Engineer: The target is a bacterial Tsi6 domain-containing protein, with this sequence: MTKDKAIDIVVYTLEKSFEILQNNSTWQPIVSVRNQLKYILEALRNENDRFKLNEINIGLYAVREFENDYNDFADRLHEVSGICRLMIKGKL

The starting design is a 65-residue minibinder: MKLTDKDLDLVWEIYEKLMYDRNKYRKSGKLTKKVNAKIKKLFYKLFDAAQTNNAKEIKKLAKMV

The two are predicted to dock like this:
Amino acid sequence: MTKDKAIDIVVYTLEKSFEILQNNSTWQPIVSVRNQLKYILEALRNENDRFKLNEINIGLYAVREFENDYNDFADRLHEVSGICRLMIKGKL
Amino acid sequence: MKLTDKDLDLVWEIYEKLMYDRNKYRKSGKLTKKVNAKIKKLFYKLFDAAQTNNAKEIKKLAKMV
Repeated sequence: MTKDKAIDIVVYTLEKSFEILQNNSTWQPIVSVRNQLKYILEALRNENDRFKLNEINIGLYAVREFENDYNDFADRLHEVSGICRLMIKGKL
Repeated sequence: MKLTDKDLDLVWEIYEKLMYDRNKYRKSGKLTKKVNAKIKKLFYKLFDAAQTNNAKEIKKLAKMV
């Protein structure tokens, strides 16, 4: 997986997070997921540090909150979790 | 006490195995409510163990998957 491909996946997932629920939603799971996706994208683009990558838990939200009603989005969150693992290992 | 790098690698290995198994059952039409609930229970145990730095539980889960 290339860095450009990883960026495309994170960007798509972030865009989907605003398509499935209102932009101004205050529902904690979607707010948390959106914030984590923004951080991951910034870190991937070298616009932020990587110190919080081990604290990312979007996979938990995918299983707990999104799997039943937004299955494709949950699959994207798991895919971004895998990107985070590659970033932690220095492979991205 | 924080997890070691080896423990974190094990968390990711378990996570990937659970997702691989779920996707396999889904593609084959065998992801019944019972099978899915079992996988979700293991997934929740994994995240709880990782969040609480419970290396013993992580190693136990590794033997179960």

How does it sit?

Analyst: Two binder helices lie against a mostly helical patch. On the first, Asp9 pairs with target Arg85, Trp12 rests on Ser81 and Arg85, and Tyr15 and Met19 meet His78. Arg22 and Arg26 reach the target's acidic Glu67 and Asp75. On the second, Lys40, Phe43, Tyr44 and Phe47 cover target Gly59, Leu60, Val63 and Arg64. Nothing here is measured in a lab: the structures and the effect of each edit come from computational prediction.

Engineer: What happens with proline in place of Lys40 and tyrosine in place of Phe43?

Analyst: The variant comes out far behind the starting design in the prediction. Both original residues lean on target Val63, and the variant has no reliable placement. Proline probably disrupts the second helix, though the two edits are confounded.

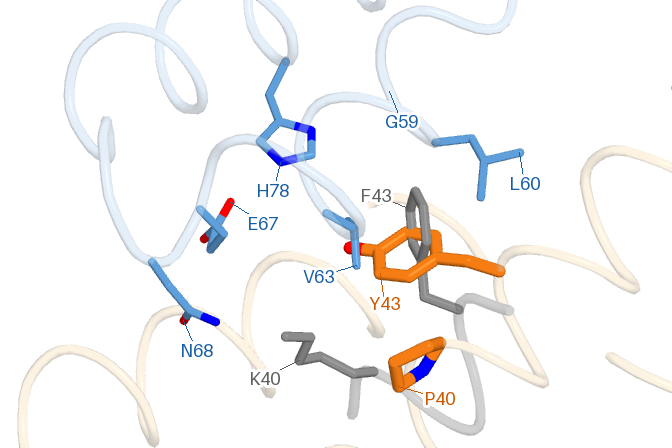
Pro40 and Tyr43 near target Val63, Glu67 and His78, with old side chains gray, new ones orange and target residues blue. Throughout, dashed lines are the polar contacts of just the one model drawn; the discussion ignores those that don't recur across predictions.

Engineer: And tyrosine in place of Phe43 by itself?

Analyst: That is expected to reduce affinity. The ring keeps target Val63 and adds His78, while binder Arg22 takes over Arg26's hydrogen bond to target Asn71. The hydroxyl gains no hydrogen bond, so it may be paying to shed water with nothing in return.

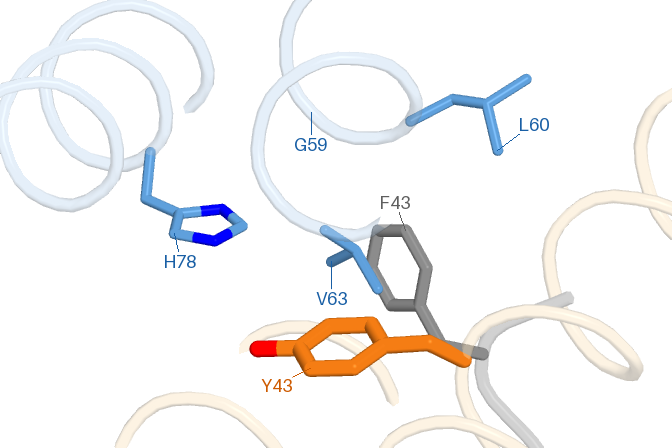
Tyrosine in place of Phe43, with target Gly59, Leu60, Val63 and His78.

Engineer: What about histidine in place of Arg22 with tyrosine in place of Phe47?

Analyst: Together they are predicted to impair binding severely. Arg22 forms salt bridges to target Glu67 and Asp75, and Phe47 covers Gly59 and Leu60. Histidine is shorter and mostly neutral, but without a credible pose I cannot divide the blame.

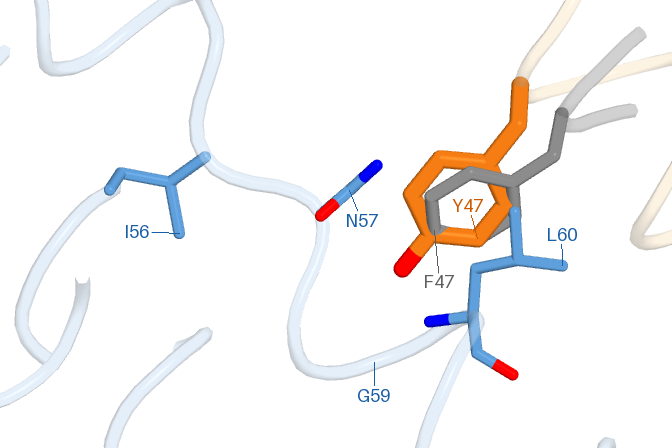
Tyrosine in place of Phe47, with target Ile56, Asn57, Gly59 and Leu60.

Engineer: How does arginine in place of Tyr44 fare?

Analyst: It falls far behind in the prediction, with no dependable pose. Tyr44 spreads over target Leu60, Val63 and Arg64. Arginine likely fits poorly because it gives up the ring and brings positive charge beside Arg64.

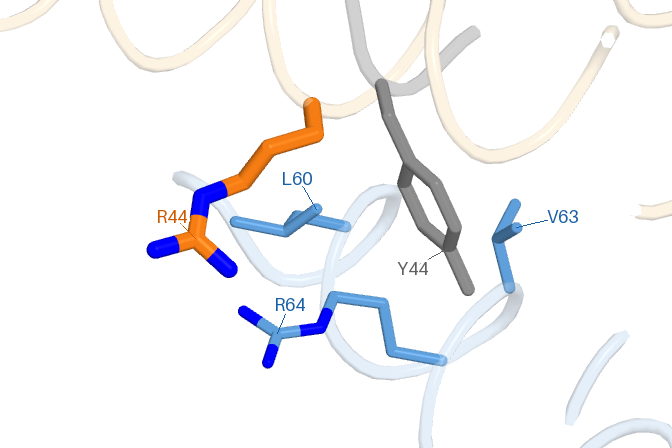
Arginine in place of Tyr44, with target Leu60, Val63 and Arg64.

Engineer: And arginine in place of Tyr15?

Analyst: Expected affinity drops sharply. Tyr15 both nestles against target His78 and Ser81 and hydrogen-bonds to them. The variant's placement is uncertain, suggesting that a flexible, charged chain cannot do both jobs.

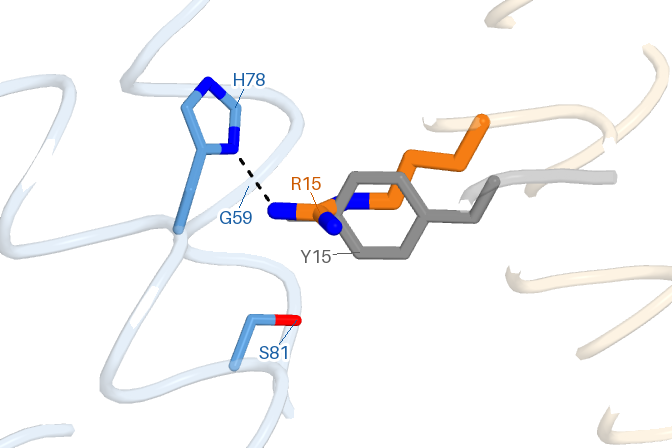
Arginine in place of Tyr15, with target Gly59, His78 and Ser81.

Engineer: Take glutamine in place of Trp12 and aspartate in place of Asn36.

Analyst: The pair is predicted to impair binding heavily, and no convincing complex emerges. Glutamine removes the broad ring lying on target Ser81 and Arg85. Aspartate puts negative charge where Asn36 hydrogen-bonds to target Glu67. Either could be responsible.

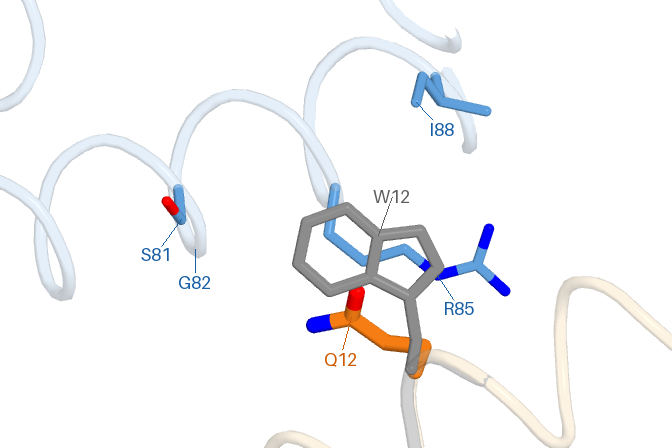
Glutamine in place of Trp12, overlaid on the earlier pose, with target Ser81, Gly82, Arg85 and Ile88.

Engineer: What does histidine in place of Ala50 do?

Analyst: It is predicted to improve binding, and this variant becomes the incumbent. Ala50 has no lasting contact, whereas histidine reaches a hydrogen bond with the backbone of target Asn54. Binder Leu8 and Trp12 also engage Asn54, and Tyr15 gains Gly59. The longer polar side chain seems to secure this edge of the interface.

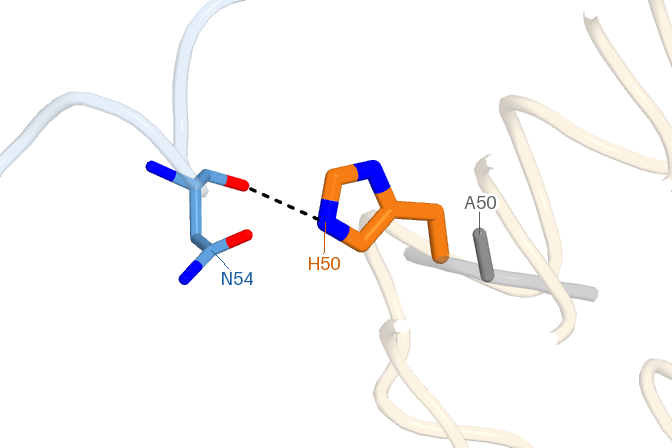
Histidine in place of Ala50, with target Asn54.

Engineer: With His50 kept, what about tyrosine in place of Phe47?

Analyst: It comes out behind the incumbent in the prediction. The ring shifts from target Gly59 and Leu60 to Leu60, Tyr61 and Arg64. Binder Lys40 gains a salt bridge to Glu67, but Tyr15 loses its hydrogen bond to Ser81, Arg22 its packing on Glu67, and Arg26 its pairing with Asp75. Those losses may outweigh the gains.

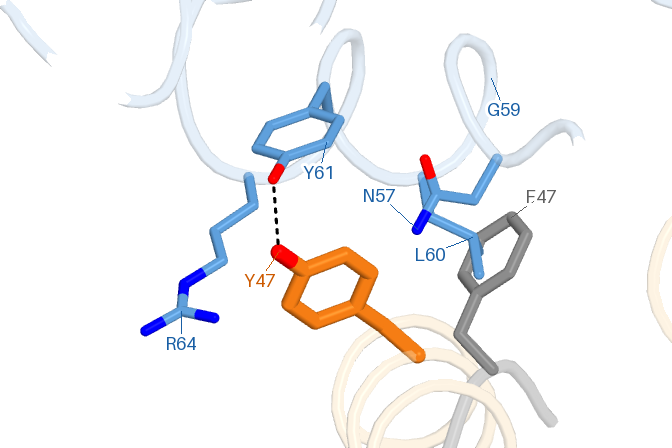
Tyrosine in place of Phe47, with target Asn57, Gly59, Leu60, Tyr61 and Arg64.

Engineer: And glutamate in place of Asp9, plus methionine in place of Arg22?

Analyst: A large reduction in affinity is expected, with the pose unresolved. Glutamate keeps the charge that pairs with target Arg85 but lengthens its reach. Methionine cannot form Arg22's salt bridge to Glu67, the likelier cost, though neither edit is isolated.

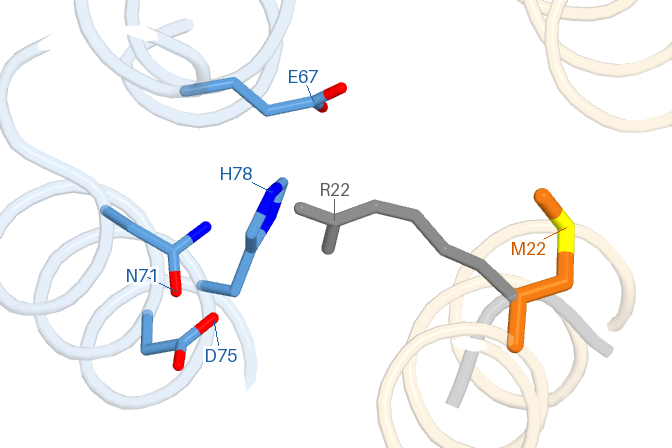
Methionine in place of Arg22, overlaid on the earlier pose, with target Glu67, Asn71, Asp75 and His78.

Engineer: How about tryptophan in place of Phe47?

Analyst: The prediction puts it far behind. The larger ring keeps target Gly59 and Leu60 and adds Asn57, while binder Trp12 loses its hydrogen bond to Asn54. The bulk may disturb that edge, but these modest changes hardly explain so large a drop.

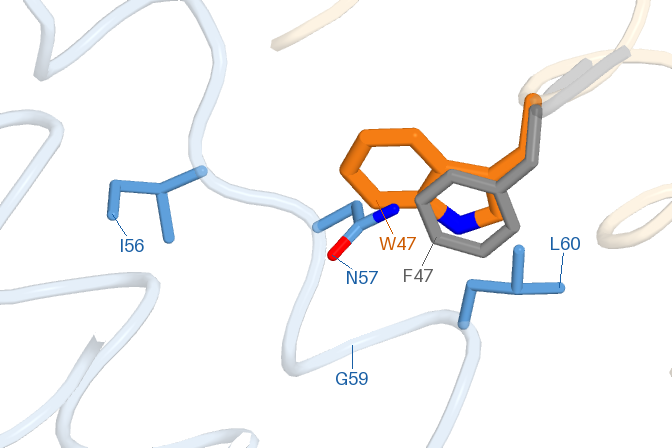
Tryptophan in place of Phe47, with target Ile56, Asn57, Gly59 and Leu60.

Engineer: Suppose we have leucine in place of both Arg22 and Phe43.

Analyst: That is predicted to impair binding badly, leaving no trustworthy pose. Position 22 can no longer pair with target Glu67, and position 43 offers Val63 a smaller side chain. Both losses plausibly contribute.

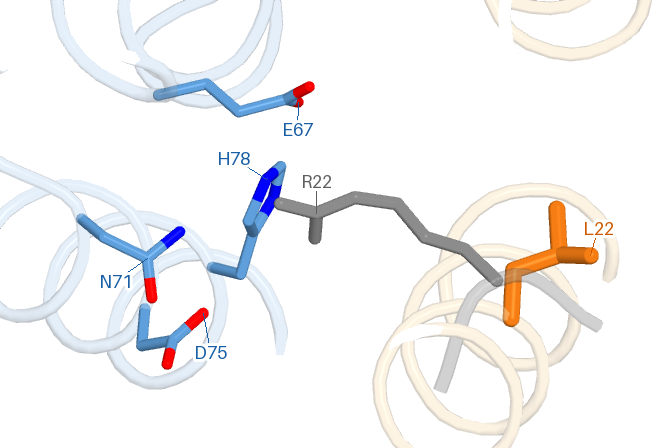
Leucine in place of Arg22, overlaid on the earlier pose, with target Glu67, Asn71, Asp75 and His78.

Engineer: What of glutamate in place of Asn36 with tyrosine in place of Phe47?

Analyst: This variant also lands far behind in the prediction, without a settled placement. Tyr47 alone is a smaller setback, so glutamate appears to add harm. It may repel target Glu67, the hydrogen-bond partner of Asn36.

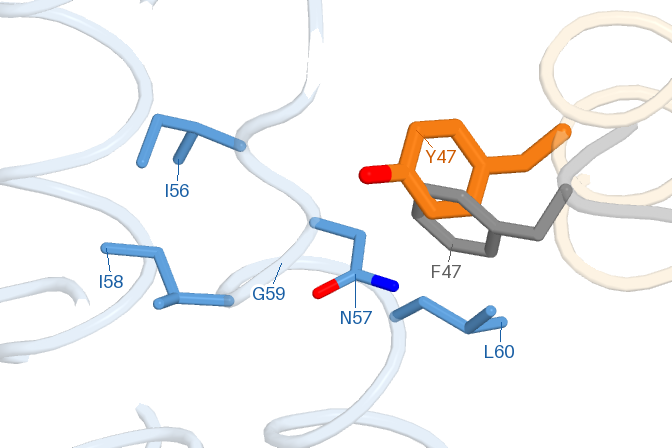
Tyrosine in place of Phe47, with target Ile56, Asn57, Ile58, Gly59 and Leu60.

Engineer: And phenylalanine in place of Tyr15 with leucine in place of Met19?

Analyst: These are expected to reduce affinity greatly, and the pose becomes unreliable. Phenylalanine lacks the hydroxyl for Tyr15's hydrogen bonds to target His78 and Ser81. Branched leucine may also fit His78 less well than flexible methionine. Their shares are unknown.

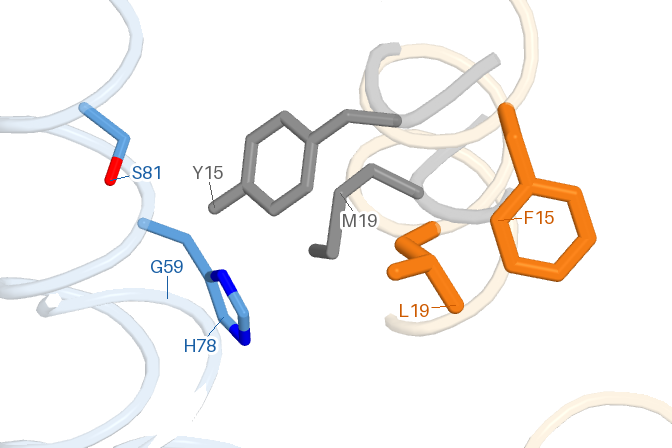
Phe15 and Leu19, overlaid on the earlier pose, with target Gly59, His78 and Ser81.

Engineer: Consider aspartate in place of Arg22 and leucine in place of Phe47.

Analyst: Predicted binding suffers severely, and no clear arrangement forms. Aspartate reverses the charge facing target Glu67, while leucine offers less surface to Gly59 and Leu60. Repulsion and poorer coverage are both reasonable suspects.

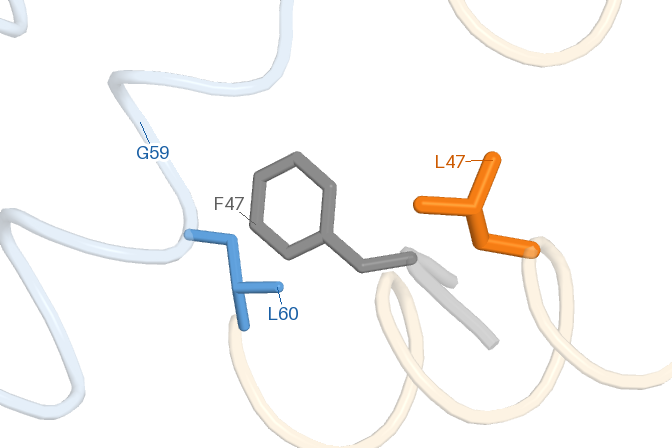
Leucine in place of Phe47, overlaid on the earlier pose, with target Gly59 and Leu60.

Engineer: What about asparagine in place of Arg22 and tyrosine in place of Lys40?

Analyst: They come out far behind in the prediction, with no firm pose. Arg22 pairs with target Glu67, and Lys40 lies on nearby Val63. Removing both positive charges probably weakens attraction to this acidic region, although the ring's bulk could matter too.

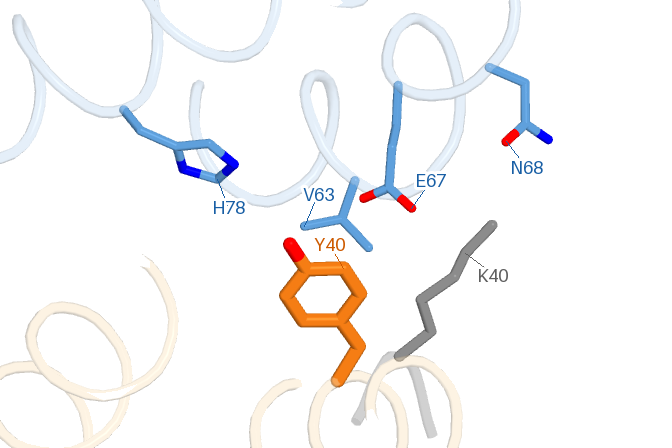
Tyrosine in place of Lys40, overlaid on the earlier pose, with target Val63, Glu67, Asn68 and His78.

Engineer: And glycine in place of Glu16 with phenylalanine in place of Lys40?

Analyst: A steep reduction in affinity is expected. Glu16 only grazes target Arg85, and glycine holds no contact. Phe40 keeps Val63 and adds Glu67, and binder Trp12 gains Cys84. However, the hydrogen bonds from Trp12 to Asn54 and Tyr15 to Ser81 disappear, as does Arg26's salt bridge to Asp75. Glycine may loosen the first helix, or the ring may shift the binder.

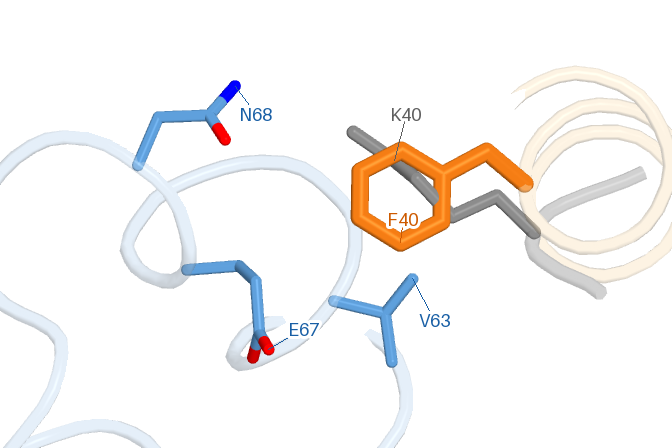
Phenylalanine in place of Lys40, with target Val63, Glu67 and Asn68.

Engineer: How does glutamine in place of Glu13 do with tryptophan in place of Phe47?

Analyst: The pair is predicted to improve binding greatly and becomes the incumbent. Position 47 moves from target Gly59 and Leu60 to Leu60, Tyr61 and Arg64. Binder Leu8 gains Glu55, while Trp12 gains Ile56 and switches its hydrogen bond to the Asn54 backbone. Arg22's packing on Glu67 and Arg26's salt bridge to Asp75 are lost.

Trp47 without Gln13 fares far worse, so glutamine matters in this combination. Yet position 13 only brushes target Arg85 before and after, so its contacts don't explain why. Nor does Gln13 appear on its own.

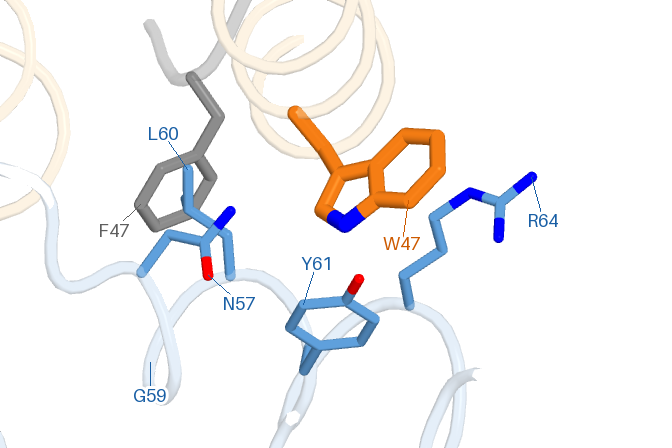
Tryptophan in place of Phe47, with target Asn57, Gly59, Leu60, Tyr61 and Arg64.

Engineer: Keeping those, what about tyrosine in place of Trp12 and threonine in place of Tyr15?

Analyst: The variant trails far behind in the prediction and cannot be placed with confidence. Trp12 spans target Ile56, Ser81, Cys84, Arg85 and Ile88, while Tyr15 spans Gly59, Leu60, His78 and Ser81. Smaller side chains probably leave gaps and miss the hydrogen bonds, though I cannot separate the edits.

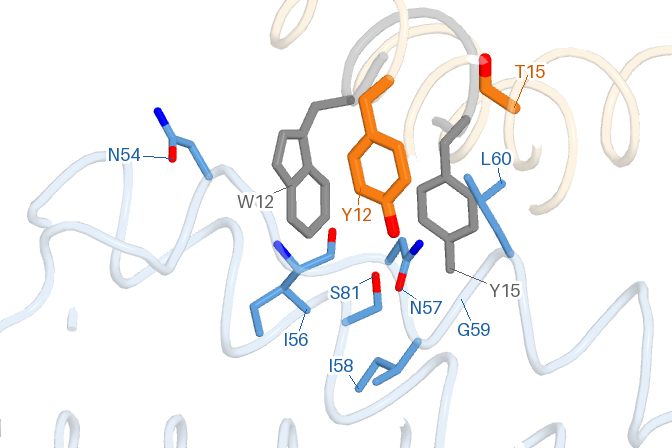
Tyr12 and Thr15, overlaid on the earlier pose, with target Asn54, Ile56, Gly59, Leu60 and Ser81.

Engineer: And aspartate in place of Gln51?

Analyst: Predicted affinity is essentially unchanged, so the incumbent stays. Gln51 hydrogen-bonds to target Tyr61, and the shorter aspartate keeps no regular contact. That bond seems to contribute little.

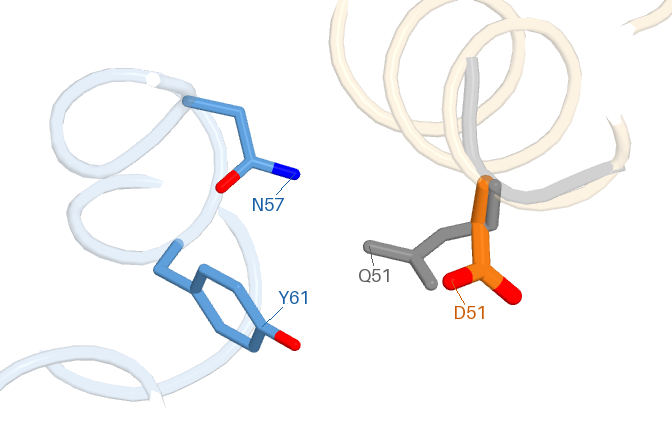
Aspartate in place of Gln51, with target Asn57 and Tyr61.

Engineer: Which design is best overall?

Analyst: The one with glutamine in place of Glu13, tryptophan in place of Phe47 and histidine in place of Ala50. It comes out far ahead of the start in the prediction, with a confidently modelled interface. Its sequence is: MKLTDKDLDLVWQIYEKLMYDRNKYRKSGKLTKKVNAKIKKLFYKLWDAHQTNNAKEIKKLAKMV

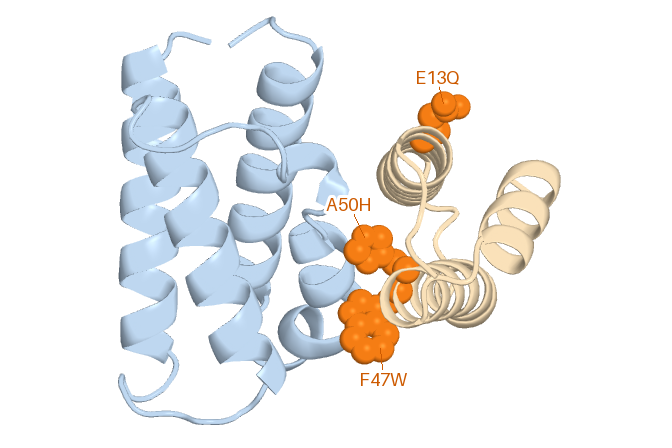
The final complex, with the target pale blue, the binder pale orange and side chains that differ from the start as orange spheres.

Engineer: So what does this target want from a binder?

Analyst: The predictions favor an aromatic core. On the first helix, Trp12 fills the patch around target Ile56, Cys84 and Ile88, and Tyr15 offers His78 and Ser81 both a ring and a hydroxyl. On the second, Phe43 and Tyr44 cover Val63, and Trp47 lies over Leu60, Tyr61 and Arg64, though it is favored only alongside Gln13.

Around that core, they favor polar partners. His50 ends up hydrogen-bonding to target Asn57 and the Glu55 backbone. Binder Asp9 and Glu16 pair with Arg85, while Arg22 and Lys40 pair with Glu67, although the evidence for these charges comes from paired edits.

The predictions argue against arginine at 15 or 44 and tyrosine at 43 or 47. Less certainly, they disfavor acids facing target Glu67, smaller residues in the core, and proline or glycine within the helices. Extra contacts alone are a poor guide, since several variants gain them and still fall behind.